The binder covers a mostly helical surface of RadC, a DNA repair protein from Acetobacter; the sequence used here may be a single domain of it. Leucine, valine and isoleucine side chains form a greasy patch, bordered by arginines, small polar residues and a short loop. Against it lies a 66-residue minibinder. Every structure and every effect on binding described here comes from a computer model's assessment of the interface, and none has been measured.

The target sequence: MEQGPPKERSEVRGKAVPPSGAGRPVFASTGPRGHRQRMRRRVLDNGTSGLADYEVLEMLLFAGVPRRDTKPLAKALINQFGSLSAVLGASADQLRAAGANAASARLFGVVATIARNSTQGAEPERTALENWDSIVRYCTARHGDVVGSHLRVLFLNSQNHLLADDALSEPEVGASLEQSVTEIIRRALVHQACAVVTVRLGCGGKGVDAMMAHDKAFATGVAEAAPLLALDAYGHLVIGQGGWRSFTHDGAGG

The starting binder: SAADELIDRLERNPNLVLVKRLPDGGHYDESTVIAGFIIAMERLDDPDFSISDLETDPDLVIIDKN

Structure prediction before any mutation:
Amino acid sequence: MEQGPPKERSEVRGKAVPPSGAGRPVFASTGPRGHRQRMRRRVLDNGTSGLADYEVLEMLLFAGVPRRDTKPLAKALINQFGSLSAVLGASADQLRAAGANAASARLFGVVATIARNSTQGAEPERTALENWDSIVRYCTARHGDVVGSHLRVLFLNSQNHLLADDALSEPEVGASLEQSVTEIIRRALVHQACAVVTVRLGCGGKGVDAMMAHDKAFATGVAEAAPLLALDAYGHLVIGQGGWRSFTHDGAGG
Amino acid sequence: SAADELIDRLERNPNLVLVKRLPDGGHYDESTVIAGFIIAMERLDDPDFSISDLETDPDLVIIDKN
Repeated sequence: MEQGPPKERSEVRGKAVPPSGAGRPVFASTGPRGHRQRMRRRVLDNGTSGLADYEVLEMLLFAGVPRRDTKPLAKALINQFGSLSAVLGASADQLRAAGANAASARLFGVVATIARNSTQGAEPERTALENWDSIVRYCTARHGDVVGSHLRVLFLNSQNHLLADDALSEPEVGASLEQSVTEIIRRALVHQACAVVTVRLGCGGKGVDAMMAHDKAFATGVAEAAPLLALDAYGHLVIGQGGWRSFTHDGAGG
Repeated sequence: SAADELIDRLERNPNLVLVKRLPDGGHYDESTVIAGFIIAMERLDDPDFSISDLETDPDLVIIDKN
């Protein structure tokens, strides 16, 4: 319903508060005060949408660095850590080493904690994969019918909730097999996973049992490597047209 | 300062959520948490604005998830 500029008043102080939604100042400002006011308005209207990562950090830093230009520090932090989320998740020691003061490092830790807790509050929608049947249902719903065959790896937390579902390259020969296992372990560390399941989707004209036999060396390699990093390898699942099979290596609890 | 006190409260109670209020009562995410924090810090830069004023601010939501 806002059709044009808000109503204006020529008076400043000895009077009433300006009208709600008061228009811009008589002179639109391009200086630092005007810039902050425009950025504040954008955040009130749209959240952080449309702001670059360094602009968001610039505004967060105002609380920790109140009398200085925060843009150089904000850009430096983004350059070093790669993203706003990475800056907020960095340790206090890393942030101080990158030039943030103690107050800013503390603030970033608090913001990251609140953001994490907010997403955990929404966590009831996370996919729980507590048995083979639930994993089969998830894969069938998410990936549908597969022409041919391909591999996925599912990363789970300590409550068997899905953290990530990644595509894997085909592990065909010795060095390629070892590289695939190493990549799974590396990604598990990135996702902070407690458990991993590998899944073969589609059998490419083979039967489920034949495809499991084909994958057995790979599945064994994952199962043997995972405990070295305190990662549980729950096993390997092959899903085909006629059904599914699971394989659990010794010591994985079969 | 009031900003420091807010940070102290949020650190002591990890179940507190401070977010920007969405017109449609929408879902929180990292963006709304960051926006809420920016708004709160801008409000608390005013020496006459208190943490109690944040609790009733029409642009913010403070929730205890307990």

At the start, the binder's first helix rests I7 and L10 on the target's L107, V110 and I114, while binder D8 and E11 form salt bridges with target R106. Its second helix lays V33, I34, F37, I38 and I39 across a patch that includes the target's V43, L44, M59, L60, L88 and V111. Each trial makes one or more swaps in the best design so far, the incumbent, and is judged against it.

Trial 1 combines K20R and I63D. K20, on the binder's first strand, hydrogen-bonds to the backbone of target L44 and lies against L44 and G47. I63, on the second strand, has no lasting contact with the target. The pair outperforms the starting design in silico and becomes the incumbent. R20 hydrogen-bonds to the backbone of target V43, L44 and D45 and rests on N46 and G47, while D63 stays clear of the interface. A target helix ends here, and arginine's broad, positive head suits the carbonyls exposed at such an end. That is a plausible source of the gain, although the two swaps are not tested separately.

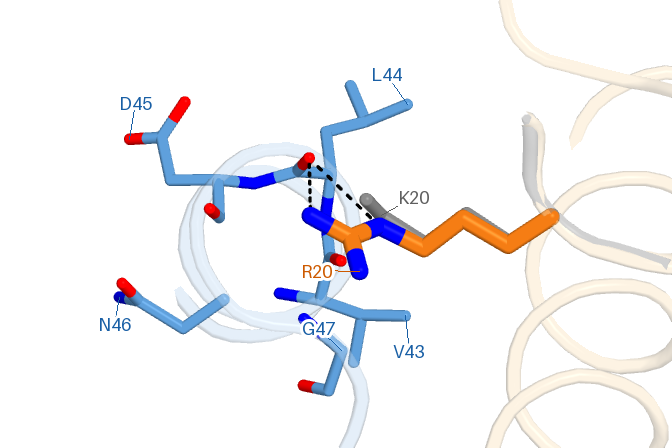
K20R beside target V43, L44, D45, N46 and G47, with the old binder laid onto the new pose, the old side chain in gray, the new one in orange and target residues in blue. These views use one predicted model apiece and draw its polar contacts as dashes; the discussion ignores those that don't recur across predictions.

Trial 2 is A35F, in the binder's second helix, where the alanine sits against target G47. By the model, this variant is less likely to bind, and the incumbent stays. F35 reaches target V56, but the pose shifts, and binder R20 loses its hydrogen bond to D45 along with its contact with N46 and G47. The ring probably needs more room than this spot offers, so a new hydrophobic contact comes at the expense of existing ones.

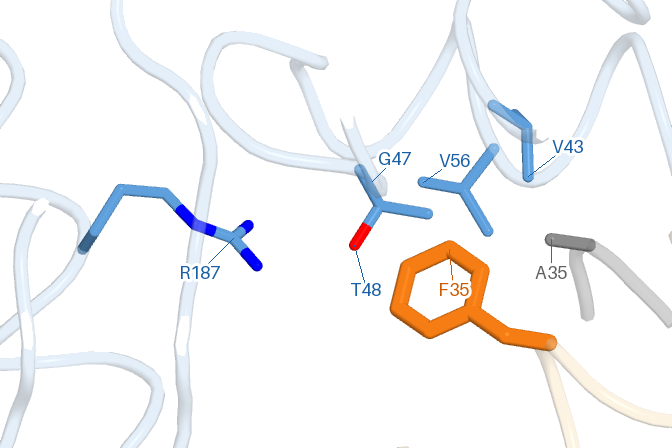
A35F with target V43, G47, T48, V56 and R187.

Trial 3 makes the swap P47Y in the loop after the binder's second helix, where the proline makes no consistent contact with the target. The swap is predicted to be tolerated, with no real gain, and is not kept. The tyrosine finds no steady partner either, which may be why so different a side chain matters so little.

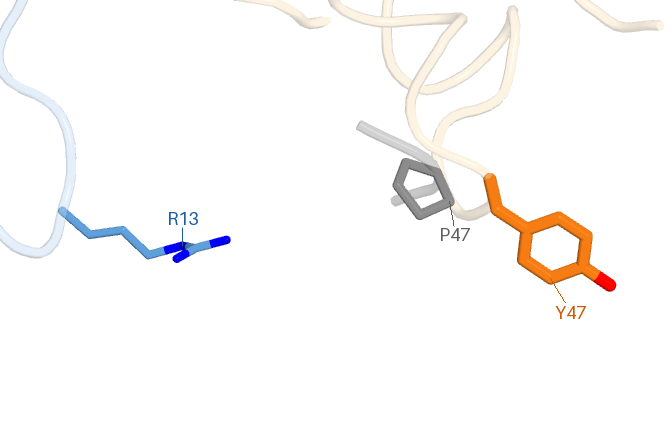
P47Y with target R13.

Trial 4 pairs D8R with A35N. Binder D8 forms a salt bridge with target R106, and A35 lies against target G47. Together the swaps are predicted to be damaging, and both are dropped. R8 only grazes R106, while N35 touches and hydrogen-bonds to target T48. Binder V17 picks up contact with target S118, but I7 loses R106, and R20 loses its hydrogen bonds to the target's L44 and D45. Either swap could be responsible: one puts a positive charge beside another, and the other adds bulk where phenylalanine has already unsettled R20.

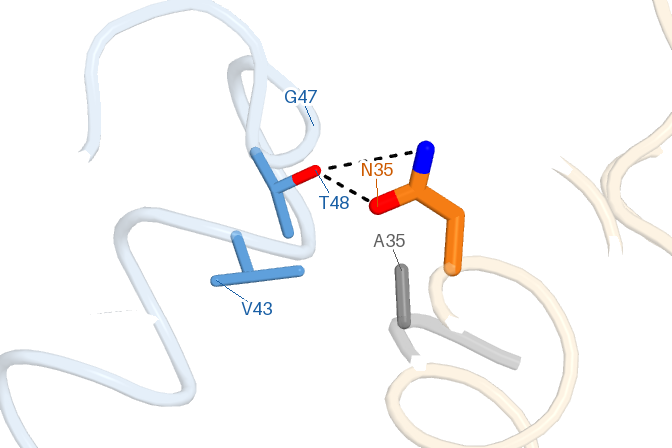
A35N with target V43, G47 and T48.

In trial 5 the swap is K65L, near the binder's C-terminus, where the lysine hydrogen-bonds to the backbone of target N117. The variant performs about as well as the incumbent in silico and does not replace it. Leucine's side chain cannot donate a hydrogen bond, and it merely brushes N117. The lysine's bond seems to be worth little, as is common where water can stand in for a lost partner.

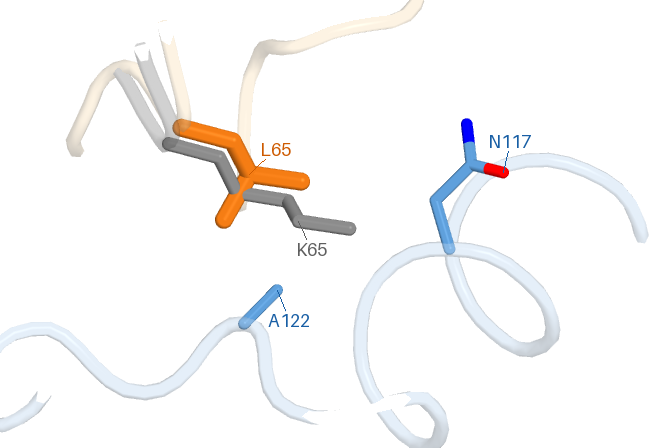
K65L near target N117 and A122, with the old binder laid onto the new pose.

Trial 6 tests G26D, at a binder loop glycine with no regular target contact. The model finds the variant about as likely to bind, so the glycine remains. D26 does not engage the target either, and the loop apparently accepts both a side chain and a negative charge.

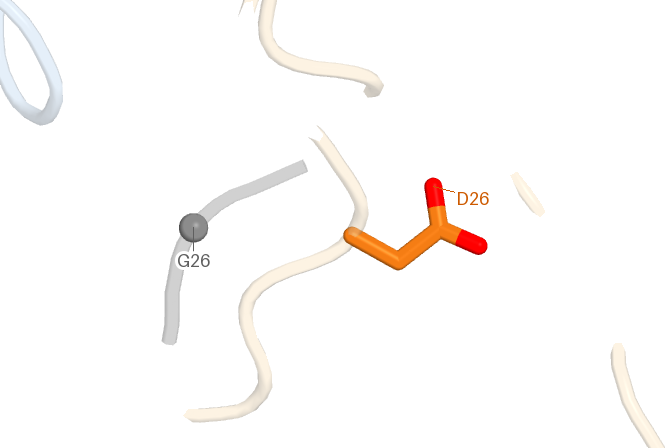
G26D, with the old binder laid onto the new pose and no target residue near enough to draw.

Trial 7 makes the swap L16A in the loop leading into the binder's first strand. The leucine only just reaches target I114. This variant outperforms the incumbent by a wide margin in silico and takes its place. The backbone of A16 now hydrogen-bonds to target S118, while binder K65 gives up its bond to N117, which trial 5 suggests is dispensable. Since the new bond comes from the main chain, the likely explanation is that removing a bulky, poorly engaged side chain lets the loop settle against the target.

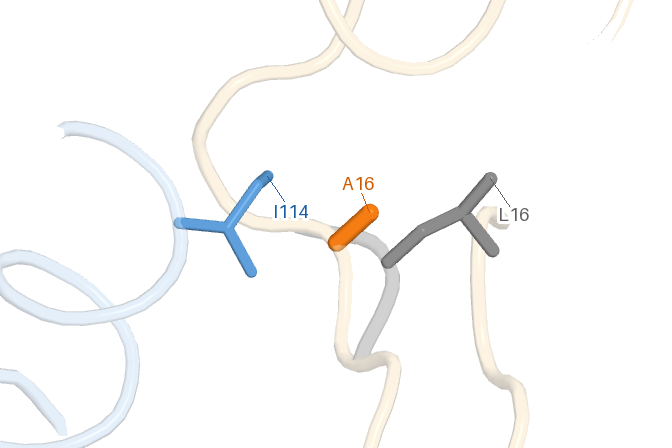
L16A beside target I114.

Trial 8 is D8E, which lengthens the binder acid that pairs with target R106. It is predicted to be neutral, and D8 is retained. E8 makes the same salt bridge, presumably because the long, flexible arginine can meet a carboxylate at either distance.

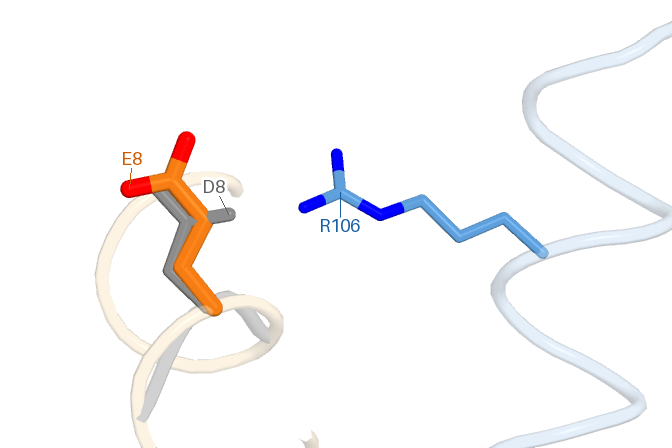
D8E with target R106, the old binder laid onto the new pose.

Trial 9 brings together E30L and I62F. E30, early in the binder's second helix, hydrogen-bonds to target S85 and leans on A115; I62, on the second strand, has no settled contact with the target. In silico the pair comes out level with the incumbent, and it is not carried forward. L30 trades the hydrogen bond for packing against target S85 and L88, and F62 remains off the interface. Elsewhere, binder S31 bonds to target T48, binder I34 meets target V56, and binder D45 forms a salt bridge with target R40, while R20 loses its bond to target V43. Gains and losses may be cancelling, but this trial alone cannot separate the two swaps.

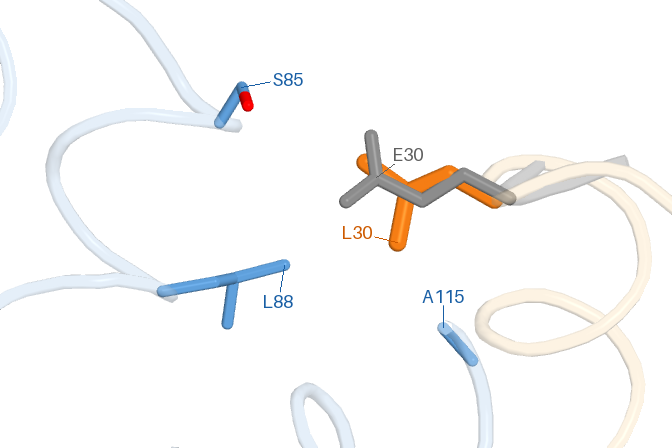
E30L with target S85, L88 and A115.

Trial 10 applies I39M and R43S, both in the binder's second helix. I39 sits on target V43 and L44, and R43 makes glancing contact with target L44. The result underperforms in silico, leaving the incumbent in place. M39 covers the same target residues, S43 hydrogen-bonds to target R40, and binder S31 bonds to target T48. However, binder A16 loses its backbone bond to S118, and R20 comes away from N46. The binder may be seated slightly differently, at a cost to contacts that arrived with earlier gains, though neither swap can be singled out.

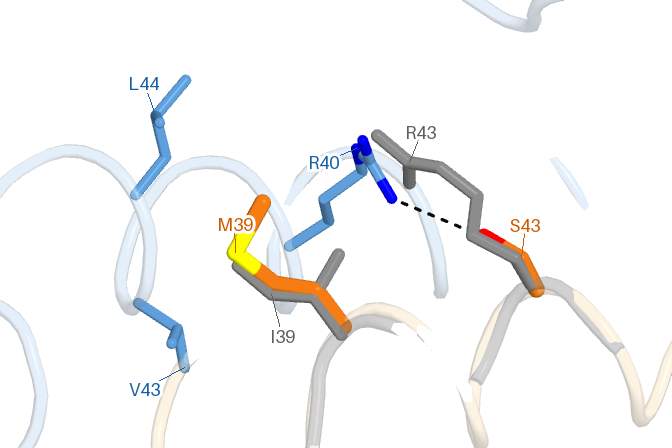
I39M and R43S with target R40, V43 and L44, the old binder laid onto the new pose.

Trial 11 is D24M, in the loop following the binder's first strand, where the aspartate scarcely meets target A141. By the model, the variant is far less likely to bind, and it is discarded. No reliable bound arrangement emerges, so there are no new contacts to interpret. The faint original contact does not explain so large an effect. Aspartate often stabilizes turns, and it may be holding this loop in shape.

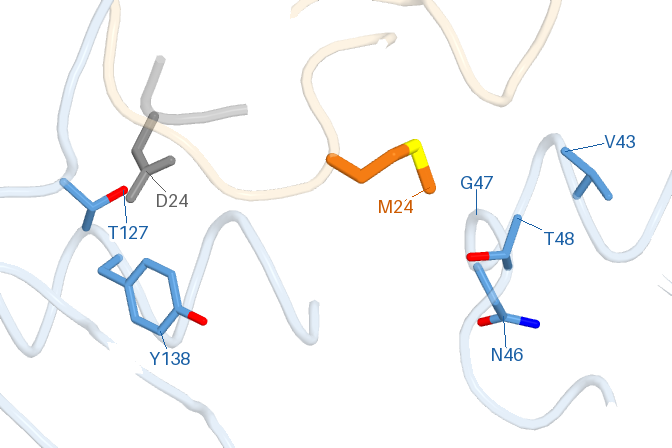
D24M laid onto the earlier design's pose, with target V43, N46, G47, T48, T127 and Y138.

Trial 12 introduces T32D in the binder's second helix, at a threonine without a stable target contact. The swap is predicted to be tolerated but brings no advantage, so the incumbent stands. D32 forms a salt bridge with target R142, while binder R20 loses its hydrogen bond to target V43. That loss may offset the gain, or the bridge may add little because both charges already interact well with water.

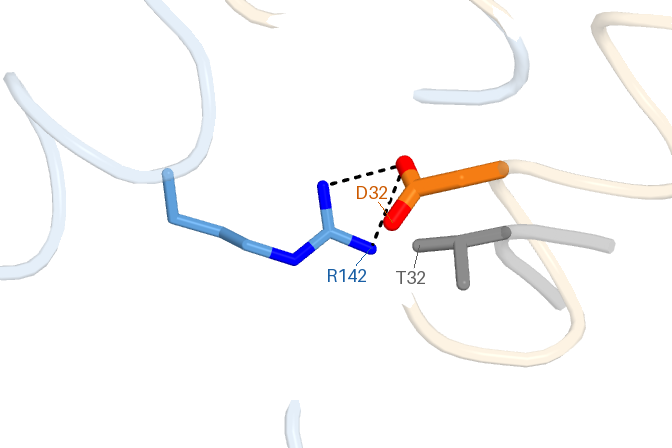
T32D with target R142.

Trial 13 returns to the binder's loop glycine with G26S; the glycine has no dependable contact with the target. Performance in silico is essentially unchanged, and the swap is left out. Like aspartate before it, serine makes no lasting contact, suggesting that small polar residues here have little bearing on the interface.

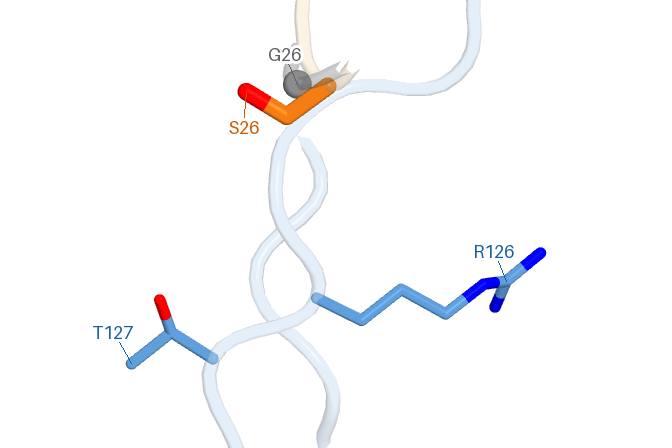
G26S with target R126 and T127.

Trial 14 tries A35S. In the current incumbent, this binder alanine lightly touches target V43, G47 and T48. The variant is neither more nor less likely to bind, by the model, and alanine stays. S35 hydrogen-bonds to the backbone of target T48, and binder S31 also bonds to T48. Alongside the phenylalanine and asparagine trials, this suggests that small size matters more here than hydrogen bonding, though the asparagine evidence is clouded by its partner swap.

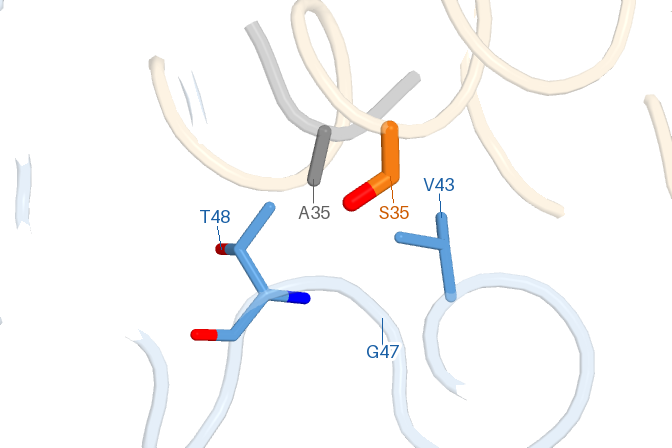
A35S with target V43, G47 and T48.

Trial 15 makes the swap P14I in the loop after the binder's first helix, where the proline's backbone hydrogen-bonds to target N117. It is predicted to be severely damaging and is rejected. The model cannot place this variant on the target with confidence. Proline restricts backbone rotation, so it probably holds the loop in a shape that presents both its own carbonyl and nearby A16 to the target.

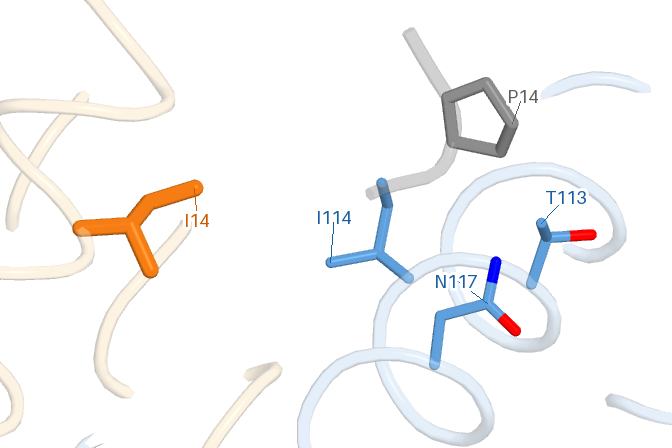
P14I laid onto the earlier design's pose, with target T113, I114 and N117.

Trial 16 tests I62F by itself, at the second-strand binder isoleucine that has no persistent target contact. The swap is predicted to be advantageous, and the variant becomes the incumbent. F62 has no steady contact either, so the interface does not explain the gain; an effect on the binder's own fold is one possibility. Because the same swap brings no gain alongside E30L in trial 9, E30L may have been cancelling its benefit.

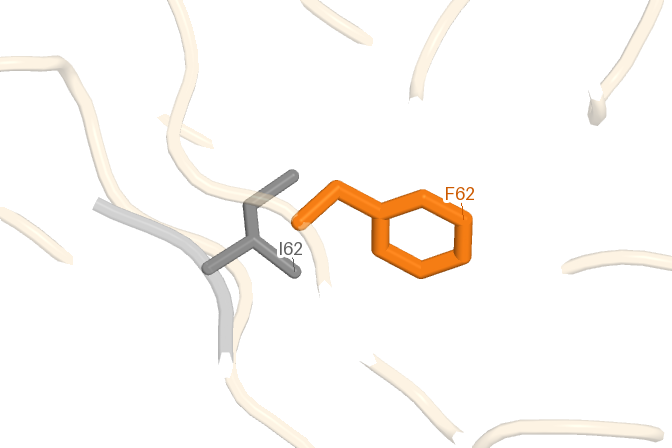
I62F, with no target residue close enough to draw.

This design is the overall best. It carries L16A, K20R, I62F and I63D, has a confidently predicted interface, and is far more likely to bind than the starting design, by the model.

The final binder: SAADELIDRLERNPNAVLVRRLPDGGHYDESTVIAGFIIAMERLDDPDFSISDLETDPDLVFDDKN

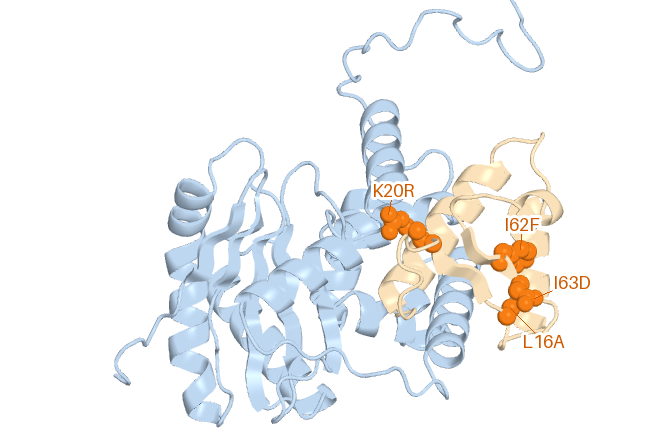
The whole final complex, with the target in pale blue, the binder in pale orange and the side chains that differ from the start as orange spheres.

On this target, the predictions favor a hydrophobic center with well-placed polar contacts around it. In the final model, binder I7, L10, V33 and F37 cover the target helix bearing L107, V110, V111 and I114, while I34, I38 and I39 cover the target's V43, L44, M59, L60, L84 and L88. Most of these positions are never varied, so the case for them rests on the modelled structure. At the rim, binder D8 and E11 pair with target R106, with either acid serving at position 8; binder D29 pairs with target R142, and E30 hydrogen-bonds to target S85. Arginine at binder position 20 suits the target backbone from V43 to G47. Proline at 14 and alanine at 16 go with main-chain hydrogen bonds to target N117 and S118. Away from the interface, the model prefers phenylalanine to isoleucine at 62.

The predictions argue against bulk at binder positions 16 and 35, and against hydrophobic replacements for P14 and D24. More tentatively, since they are tested only in pairs, they discourage a positive charge facing target R106 and the combination of I39M with R43S. An extra salt bridge or hydrogen bond at the rim is no guarantee of better predicted binding, especially if it disturbs the contacts of the binder's R20 or A16.